Biochemist: The target is a SLAP domain-containing protein from Bacillaceae: MTLLFEEKWDRTIAPRDRQMFQTIYEQNPIEKGRLKFVPVRAAFNHQGCVLASVCILNGTEDWLLQDRLLYYKEKDDVVAKERFTHDLIIPSMTAVPWTFIYHPNSFIQPPSLHNWDISL

The starting nanobody, numbered sequentially rather than by an antibody scheme, is: QVQLQESGGGLVQAGGSLRLSCAASAADFEAYNMGWYRQAPGKERAAAAAAYSDGSTYAADSVKGRFTISRDNAKNTVYLQMNSLKPEDTAVYYCAAQNEAFPWSDYWGQGTQVTVSS

Backbone model:
């Protein structure tokens, strides 16, 4: 089991943020057979997009972030859904931090940024 | 990790111009939203202008038409051209940077003083 920073993240992440993800990784064991998105922080950008930062915990086989429909939910309500393709492979039994960007045209209802998660 | 260093502040008479520069030590500078904020004596810090990574810009109503923000991604630098300066523009001007991958983290410079005399 390992915590892996994608190449761009690894070059740019501050030491305090690296430690934050290390703590999240240590507090959230990877469950064999399960893909899980641990919420870290959500925010709006200047265009009204939701920036949803998670730690992706992959207990399955190698997982490719290609053509993946991911639901942004608040209190079990689907608030947004968007299809993602990125240059990211998450090895089995590996945690990877990531920020998903949900554009306003994907909003089914207004985001509050409270009690949120991401799921397949 | 980003370090920001402002320059170009100083004393200028009303009606004059100054150009502020902000040099950034950043990997992937073009991914950062860059901004200029100002804090006048006794006031809260407020956004003056922004140059976003998507190429769009923002200017506060109080400076629109007088201040122009620009960025040079090859030099990791953002500029604030300030024209038609007024005594009300007197403030400490701060450069700020935000990468949307890390929305919990903002980076700030030390600030540069701009003083506009009558």
């Amino acid at each position: 089991m390992t915590l892996l920073f994608e190449e761009k993240w690894d070059r740019t992440i501050a030491p305090r943020d690296r430690q934050m993800f290390q703590t999240i990784y240590e507090q959230n064991p990877i469950e064999k057979g399960r893909l899980k998105f641990v919420p870290v922080r959500a925010a709006f950008n200047h265009q009204g997009c939701v920036l949803a930062s998670v730690c992706i915990l992959n207990g399955t086989e190698d997982w490719l972030l290609q053509d993946r429909l991911l639901y942004y939910k608040e209190k079990d309500d689907v608030v947004a859904k968007e299809r993602f393709t990125h240059d990211l492979i998450i090895p089995s039994m590996t945690a990877v931090p990531w920020t998903f960007i949900y554009h306003p045209n994907s909003f089914i209802q207004p985001p509050s940024l409270h009690n949120w998660d991401i799921s397949l | 990790q980003v370090q920001l260093q402002e320059s170009g502040g100083g004393l200028v008479q009303a009606g004059g111009s100054l150009r502020l520069s902000c040099a950034a030590s950043a990997a992937d500078f073009e991914a950062y939203n860059m901004g200029w904020y100002r804090q006048a004596p006794g006031k809260e810090r407020a956004a003056a202008a922004a140059a976003y990574s998507d190429g769009s810009t923002y200017a506060a109503d109080s400076v629109k038409g007088r201040f122009t923000i620009s960025r040079d991604n090859a030099k990791n630098t953002v500029y604030l051209q300030m024209n038609s300066l007024k005594p009300e523009d007197t403030a400490v001007y701060y450069c700020a940077a935000q990468n949307e991958a890390f929305p919990w983290s903002d980076y700030w410079g030390q600030g540069t003083q701009v003083t506009v005399s009558s």

Structural biologist: Every structure here is computed, and every gain, loss or tie is an estimate rather than a measurement.

Biochemist: Assume we change the binder's aspartate 28 to asparagine and tyrosine 52 to phenylalanine. Asp28 forms a salt bridge with target Lys8, and Tyr52 rests against target His46. Is binding predicted to drop?

Structural biologist: Yes, sharply, and no reliable complex emerges. Losing either the charge or the hydroxyl could be responsible.

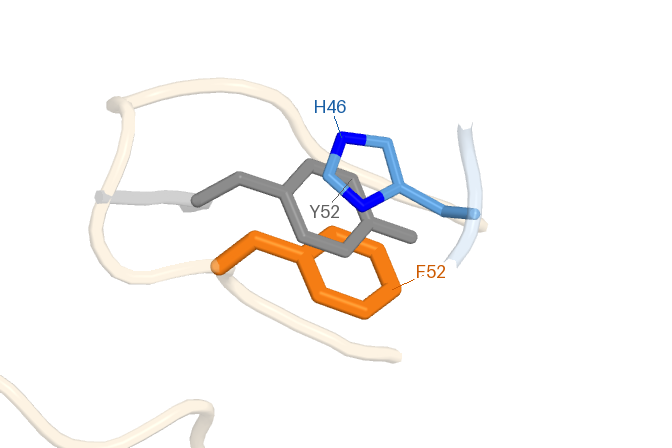
Tyrosine 52 to phenylalanine beside target His46, with the old side chain gray, the new one orange and the target blue. Only one of the repeated predictions is pictured each time, with dashes for its possible hydrogen bonds; the text counts only contacts that most of the models share.

Biochemist: Imagine instead proline 103 to tryptophan with tyrosine 107 to serine. The proline contacts target Leu51, and the tyrosine grazes target Ala14. How would affinity compare?

Structural biologist: Predicted affinity is far lower, with no dependable pose. Replacing a small, rigid proline may disrupt CDR3, though the serine could contribute.

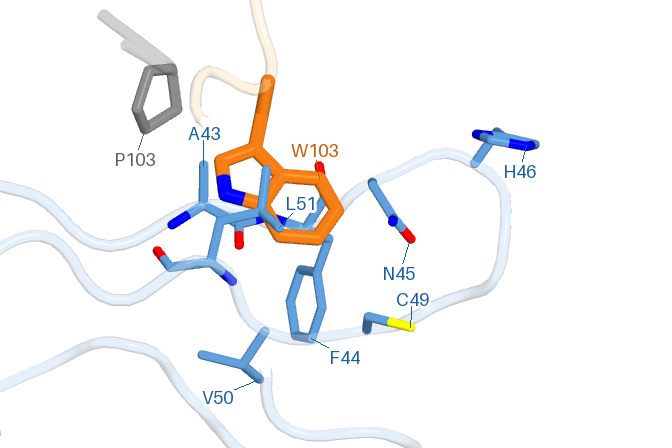
Proline 103 to tryptophan, overlaid on the earlier pose, near target Asn45, His46 and Leu51.

Biochemist: Up, down or flat after alanine 101 to phenylalanine and aspartate 106 to serine? Ala101 touches target Trp9 and makes a backbone hydrogen bond to target Thr99; Asp106 brushes target Arg16.

Structural biologist: Up, by prediction, so this becomes the incumbent. Phe101 keeps both contacts and reaches target Lys8, while Ser106 has no steady partner. The pose shifts: binder Asp28 pairs with target Arg11, and binder Tyr32 and Asn99 engage target Thr12. Binder Gln1 and Glu100 release target Thr12 and Asn45, respectively. The ring plausibly buries more surface, but neither substitution is isolated.

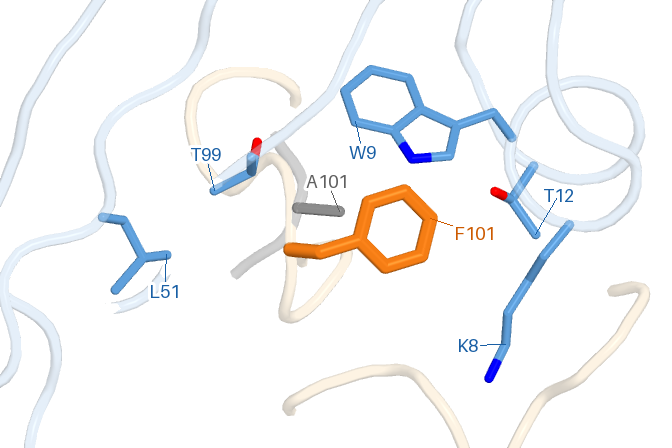
Alanine 101 to phenylalanine among target Lys8, Trp9 and Thr99.

Biochemist: Binder Ser105 hydrogen-bonds to target Asp17. What happens with serine 105 to alanine?

Structural biologist: Predicted binding falls steeply, and the placement becomes uncertain. Only a hydroxyl is removed, suggesting its bond to the carboxylate is an anchor.

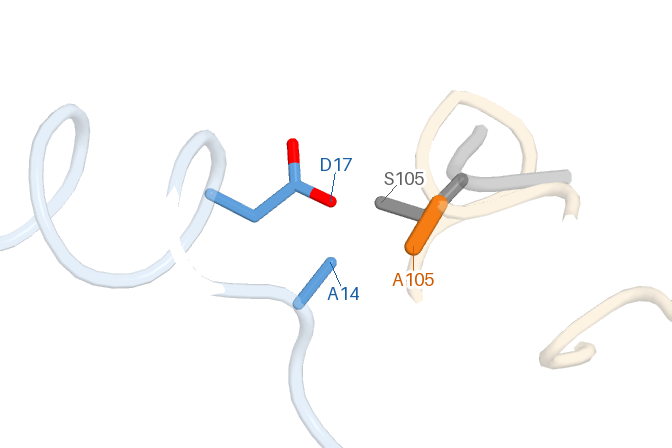
Serine 105 to alanine, overlaid on the earlier pose, near target Ala14 and Asp17.

Biochemist: Give me a call on alanine 31 to valine, where the alanine just skims target Lys8: keep, cut or indifferent?

Structural biologist: Keep; modelled binding improves, giving a new incumbent. Val31 nestles against Lys8, probably using its extra methyls to cover the lysine's hydrocarbon stem. Binder Asp28 gains contact with target Thr12, while binder Phe102 leaves target Ile13.

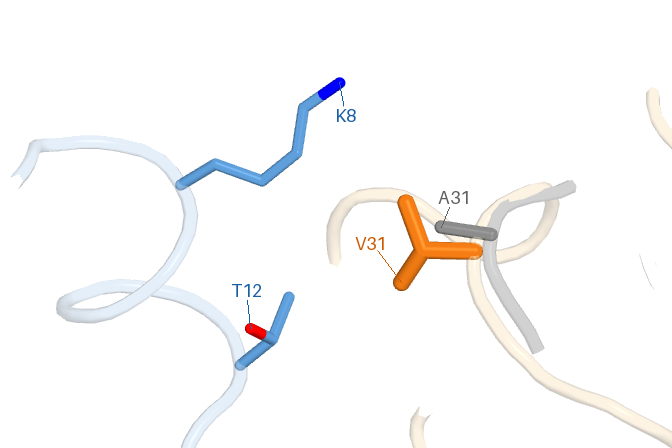
Alanine 31 to valine beside target Lys8 and Thr12.

Biochemist: Binder Phe101 lies against target Lys8 and Trp9, its backbone bonded to Thr99. Is phenylalanine 101 to isoleucine worse than the incumbent?

Structural biologist: Yes, much worse in the prediction. Isoleucine retains those partners, and binder Asn99 adds a bond to target Thr12's backbone, so the contacts don't explain it. Perhaps a flat ring fits better than a branched chain.

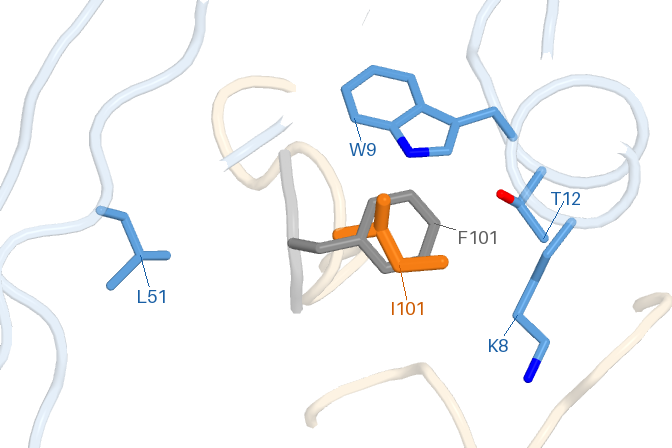
Phenylalanine 101 to isoleucine near target Lys8, Trp9 and Leu51.

Biochemist: Assume tyrosine 32 to isoleucine and tyrosine 107 to tryptophan. Tyr32 touches target Thr12 and bonds to its backbone; Tyr107 now sits on target Ala14. Does binding drop?

Structural biologist: No, it's predicted to stay about level, and the incumbent stands. Ile32 keeps the packing without the hydrogen bond, while Trp107 spreads across target Thr12, Ile13 and Ala14. Other contacts come and go, including the loss of binder Val31's with target Lys8. Gains may offset losses.

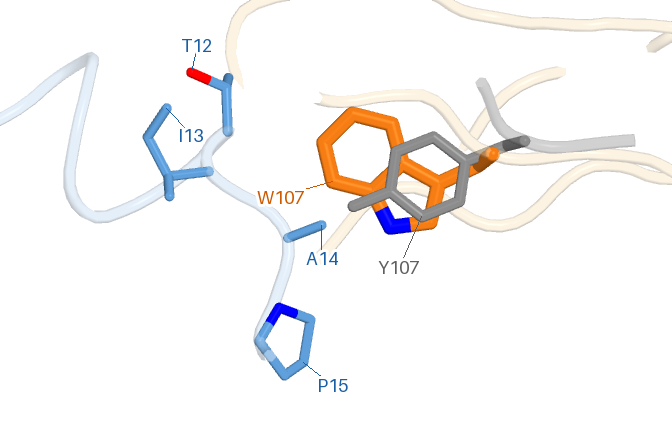
Tyrosine 107 to tryptophan alongside target Thr12, Ile13 and Ala14.

Biochemist: Imagine asparagine 33 to aspartate with tyrosine 58 to tryptophan. Neither original residue steadily touches the target. How does affinity compare?

Structural biologist: Computed affinity is much lower. The pose moves, Asp33 lies near target Asp17, and Trp58 finds no partner. Binder Tyr32, Ser56 and Phe101 lose contacts with target Thr12, His46 and Lys8, respectively. Charge repulsion may contribute.

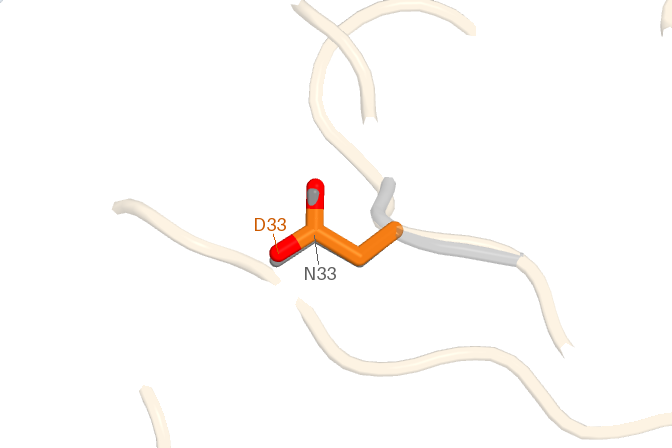
Asparagine 33 to aspartate, with the old binder overlaid on the new pose and no target residue close enough to draw.

Biochemist: Up, down or flat for aspartate 54 to phenylalanine plus phenylalanine 102 to tryptophan? Asp54 hydrogen-bonds to target His46 and Gln47; Phe102 sits among target Trp9, Asp17, Met20, Phe21 and Ser53.

Structural biologist: Far down, as modelled. Trp102 keeps those neighbors, reaches target Arg41 and bonds to Asp17. But Phe54 has no lasting contact, and binder Ser56 lets go of His46. Losing that polar cluster is the likelier cause.

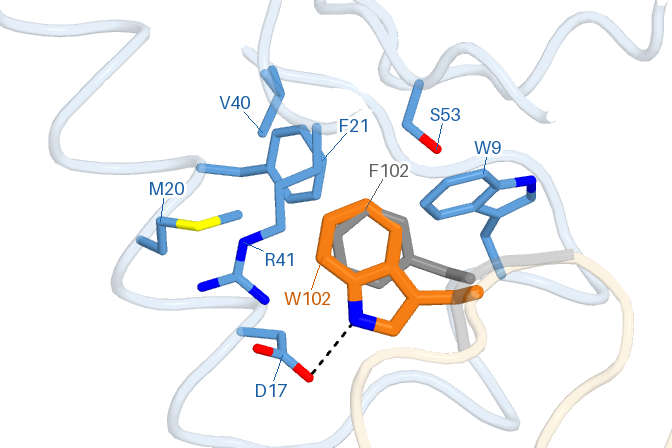
Phenylalanine 102 to tryptophan among target Trp9, Asp17, Met20 and Phe21.

Biochemist: Binder Asn33 has no steady target partner. What happens with asparagine 33 to aspartate alone?

Structural biologist: Predicted binding decreases greatly, so this substitution is harmful even without Trp58. Asp33 also lacks a steady contact, leaving the cause unclear; the charge might disturb the binder's loops.

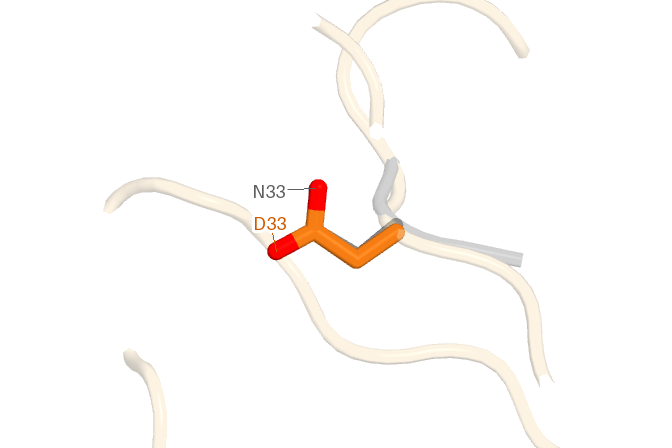
Asparagine 33 to aspartate, with no target residue near enough to show.

Biochemist: Your call on tyrosine 52 to methionine with glutamate 100 to aspartate? Tyr52 leans on target His46, and Glu100 only grazes target Leu51.

Structural biologist: Cut; expected binding is far worse, with no trustworthy pose. Methionine may not replace a ring against histidine, but the shorter acid could also matter.

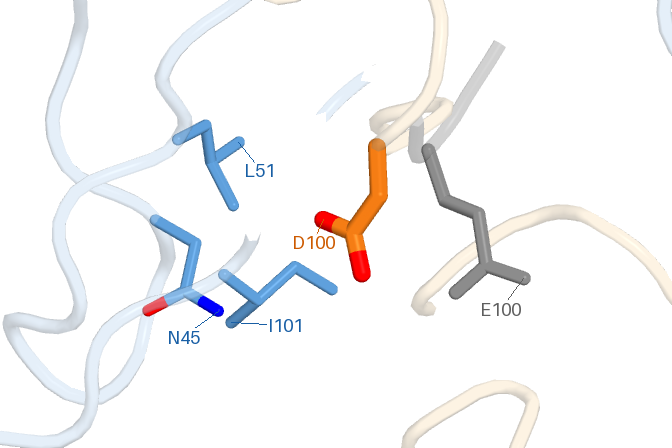
Glutamate 100 to aspartate near target Asn45, Leu51 and Ile101.

Biochemist: Take aspartate 54 to glutamine with phenylalanine 101 to tryptophan. These positions hold target His46 and Gln47, and target Lys8, Trp9 and Thr99, respectively. Is that worse than the incumbent?

Structural biologist: Yes, predicted to be far worse, without a convincing complex. Either the lost charge or the bulkier ring might explain it.

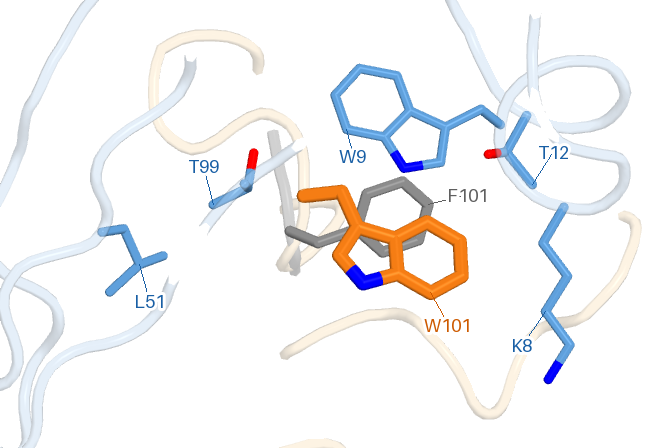
Phenylalanine 101 to tryptophan near target Lys8, Trp9 and Thr99.

Biochemist: Assume only aspartate 54 to asparagine, at the residue bonding to target His46 and Gln47. Is binding predicted to drop?

Structural biologist: Yes, heavily, and the pose becomes unreliable. Asparagine is nearly the same size, so the site seems to need the carboxylate's charge or its two accepting oxygens.

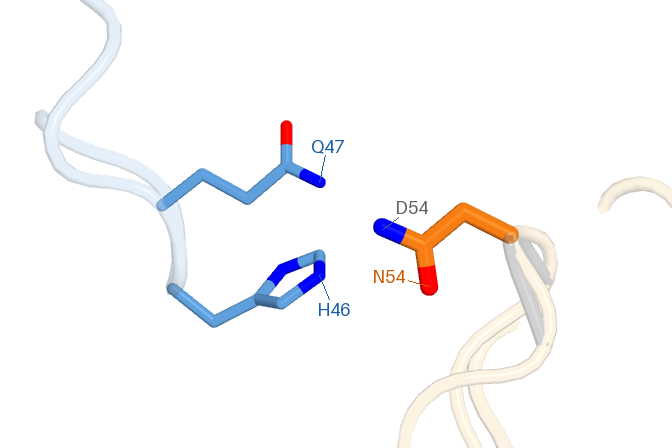
Aspartate 54 to asparagine, overlaid on the earlier pose, beside target His46 and Gln47.

Biochemist: Imagine just aspartate 28 to glutamine. Asp28 pairs with target Arg11 and touches Thr12. How would affinity compare?

Structural biologist: Much lower, the prediction says. Gln28 holds neither, and binder Val31 and Ser56 lose target Lys8 and His46. A neutral amide cannot form the salt bridge, which probably steadies CDR1.

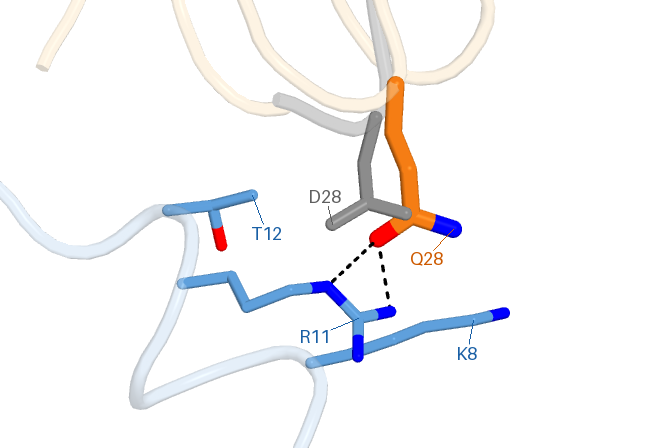
Aspartate 28 to glutamine near target Lys8, Arg11 and Thr12.

Biochemist: Up, down or flat for aspartate 54 to asparagine with tryptophan 104 to phenylalanine? Asp54 bonds to target His46 and Gln47; Trp104 covers target Arg41, Ala42, Ala43 and Ser53.

Structural biologist: Predicted far down. Phe104 keeps that patch and adds target Leu51, but Asn54 disengages and other contacts reshuffle. Asn54 is already damaging alone, so this says little about Phe104.

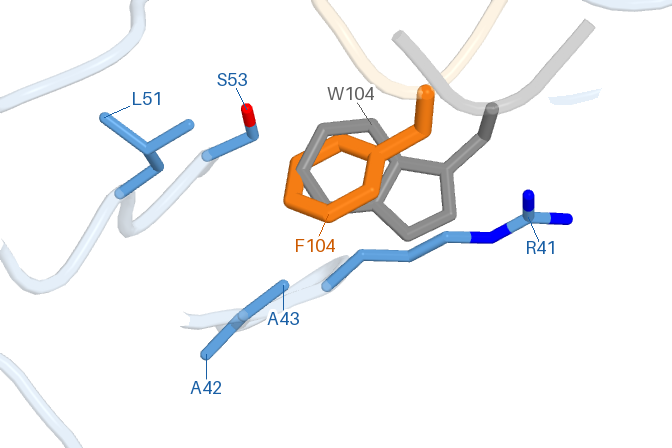
Tryptophan 104 to phenylalanine against target Arg41, Ala43, Leu51 and Ser53.

Biochemist: What happens with aspartate 54 to serine and proline 103 to glutamine, which touch the target's His46–Gln47 pair and Leu51, respectively?

Structural biologist: Computed binding decreases sharply, with no settled pose. Losing the carboxylate may suffice, though removing proline could also loosen CDR3.

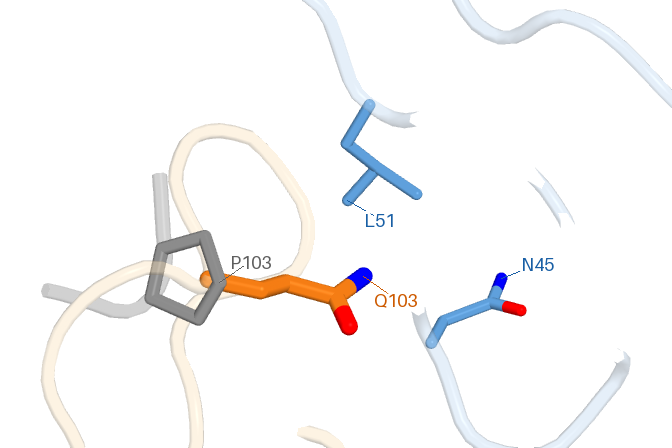
Proline 103 to glutamine near target Asn45 and Leu51.

Biochemist: Which design comes out best overall?

Structural biologist: The one carrying alanine 31 to valine, alanine 101 to phenylalanine and aspartate 106 to serine. It has a confidently modelled interface and is predicted to bind far better than the start: QVQLQESGGGLVQAGGSLRLSCAASAADFEVYNMGWYRQAPGKERAAAAAAYSDGSTYAADSVKGRFTISRDNAKNTVYLQMNSLKPEDTAVYYCAAQNEFFPWSSYWGQGTQVTVSS

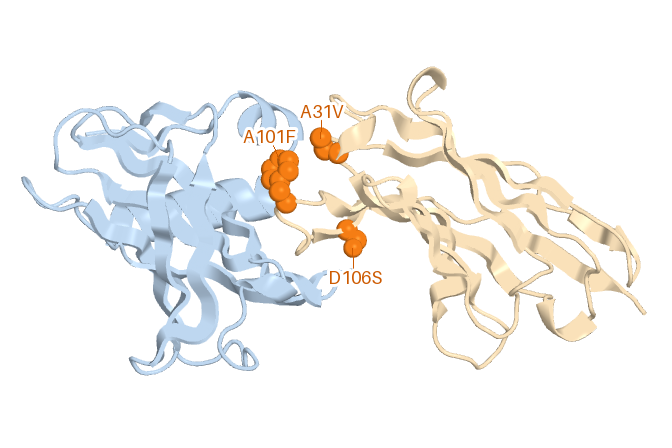
The final complex, with the target pale blue, the binder pale orange and the substituted side chains as orange spheres.

Biochemist: What does this target want from a binder?

Structural biologist: The predictions favor a hydrophobic CDR3 core: binder Phe101 against target Lys8 and Trp9, Phe102 among target Trp9, Met20 and Phe21, Pro103 on target Leu51, and Trp104 over the target's Arg41 strand. The last three are supported mainly by their contacts, since none is changed alone. In CDR1, valine suits position 31 beside target Lys8.

They also favor specific polar partners: binder Asp28 for target Arg11, Asp54 for target His46 and Gln47, and the Ser105 hydroxyl for target Asp17, with binder Tyr52 and Ser56 supporting His46. Positions 32 and 107 tolerate one joint change. The predictions argue against neutralizing either aspartate, removing the Ser105 hydroxyl, or placing isoleucine at 101 or aspartate at 33.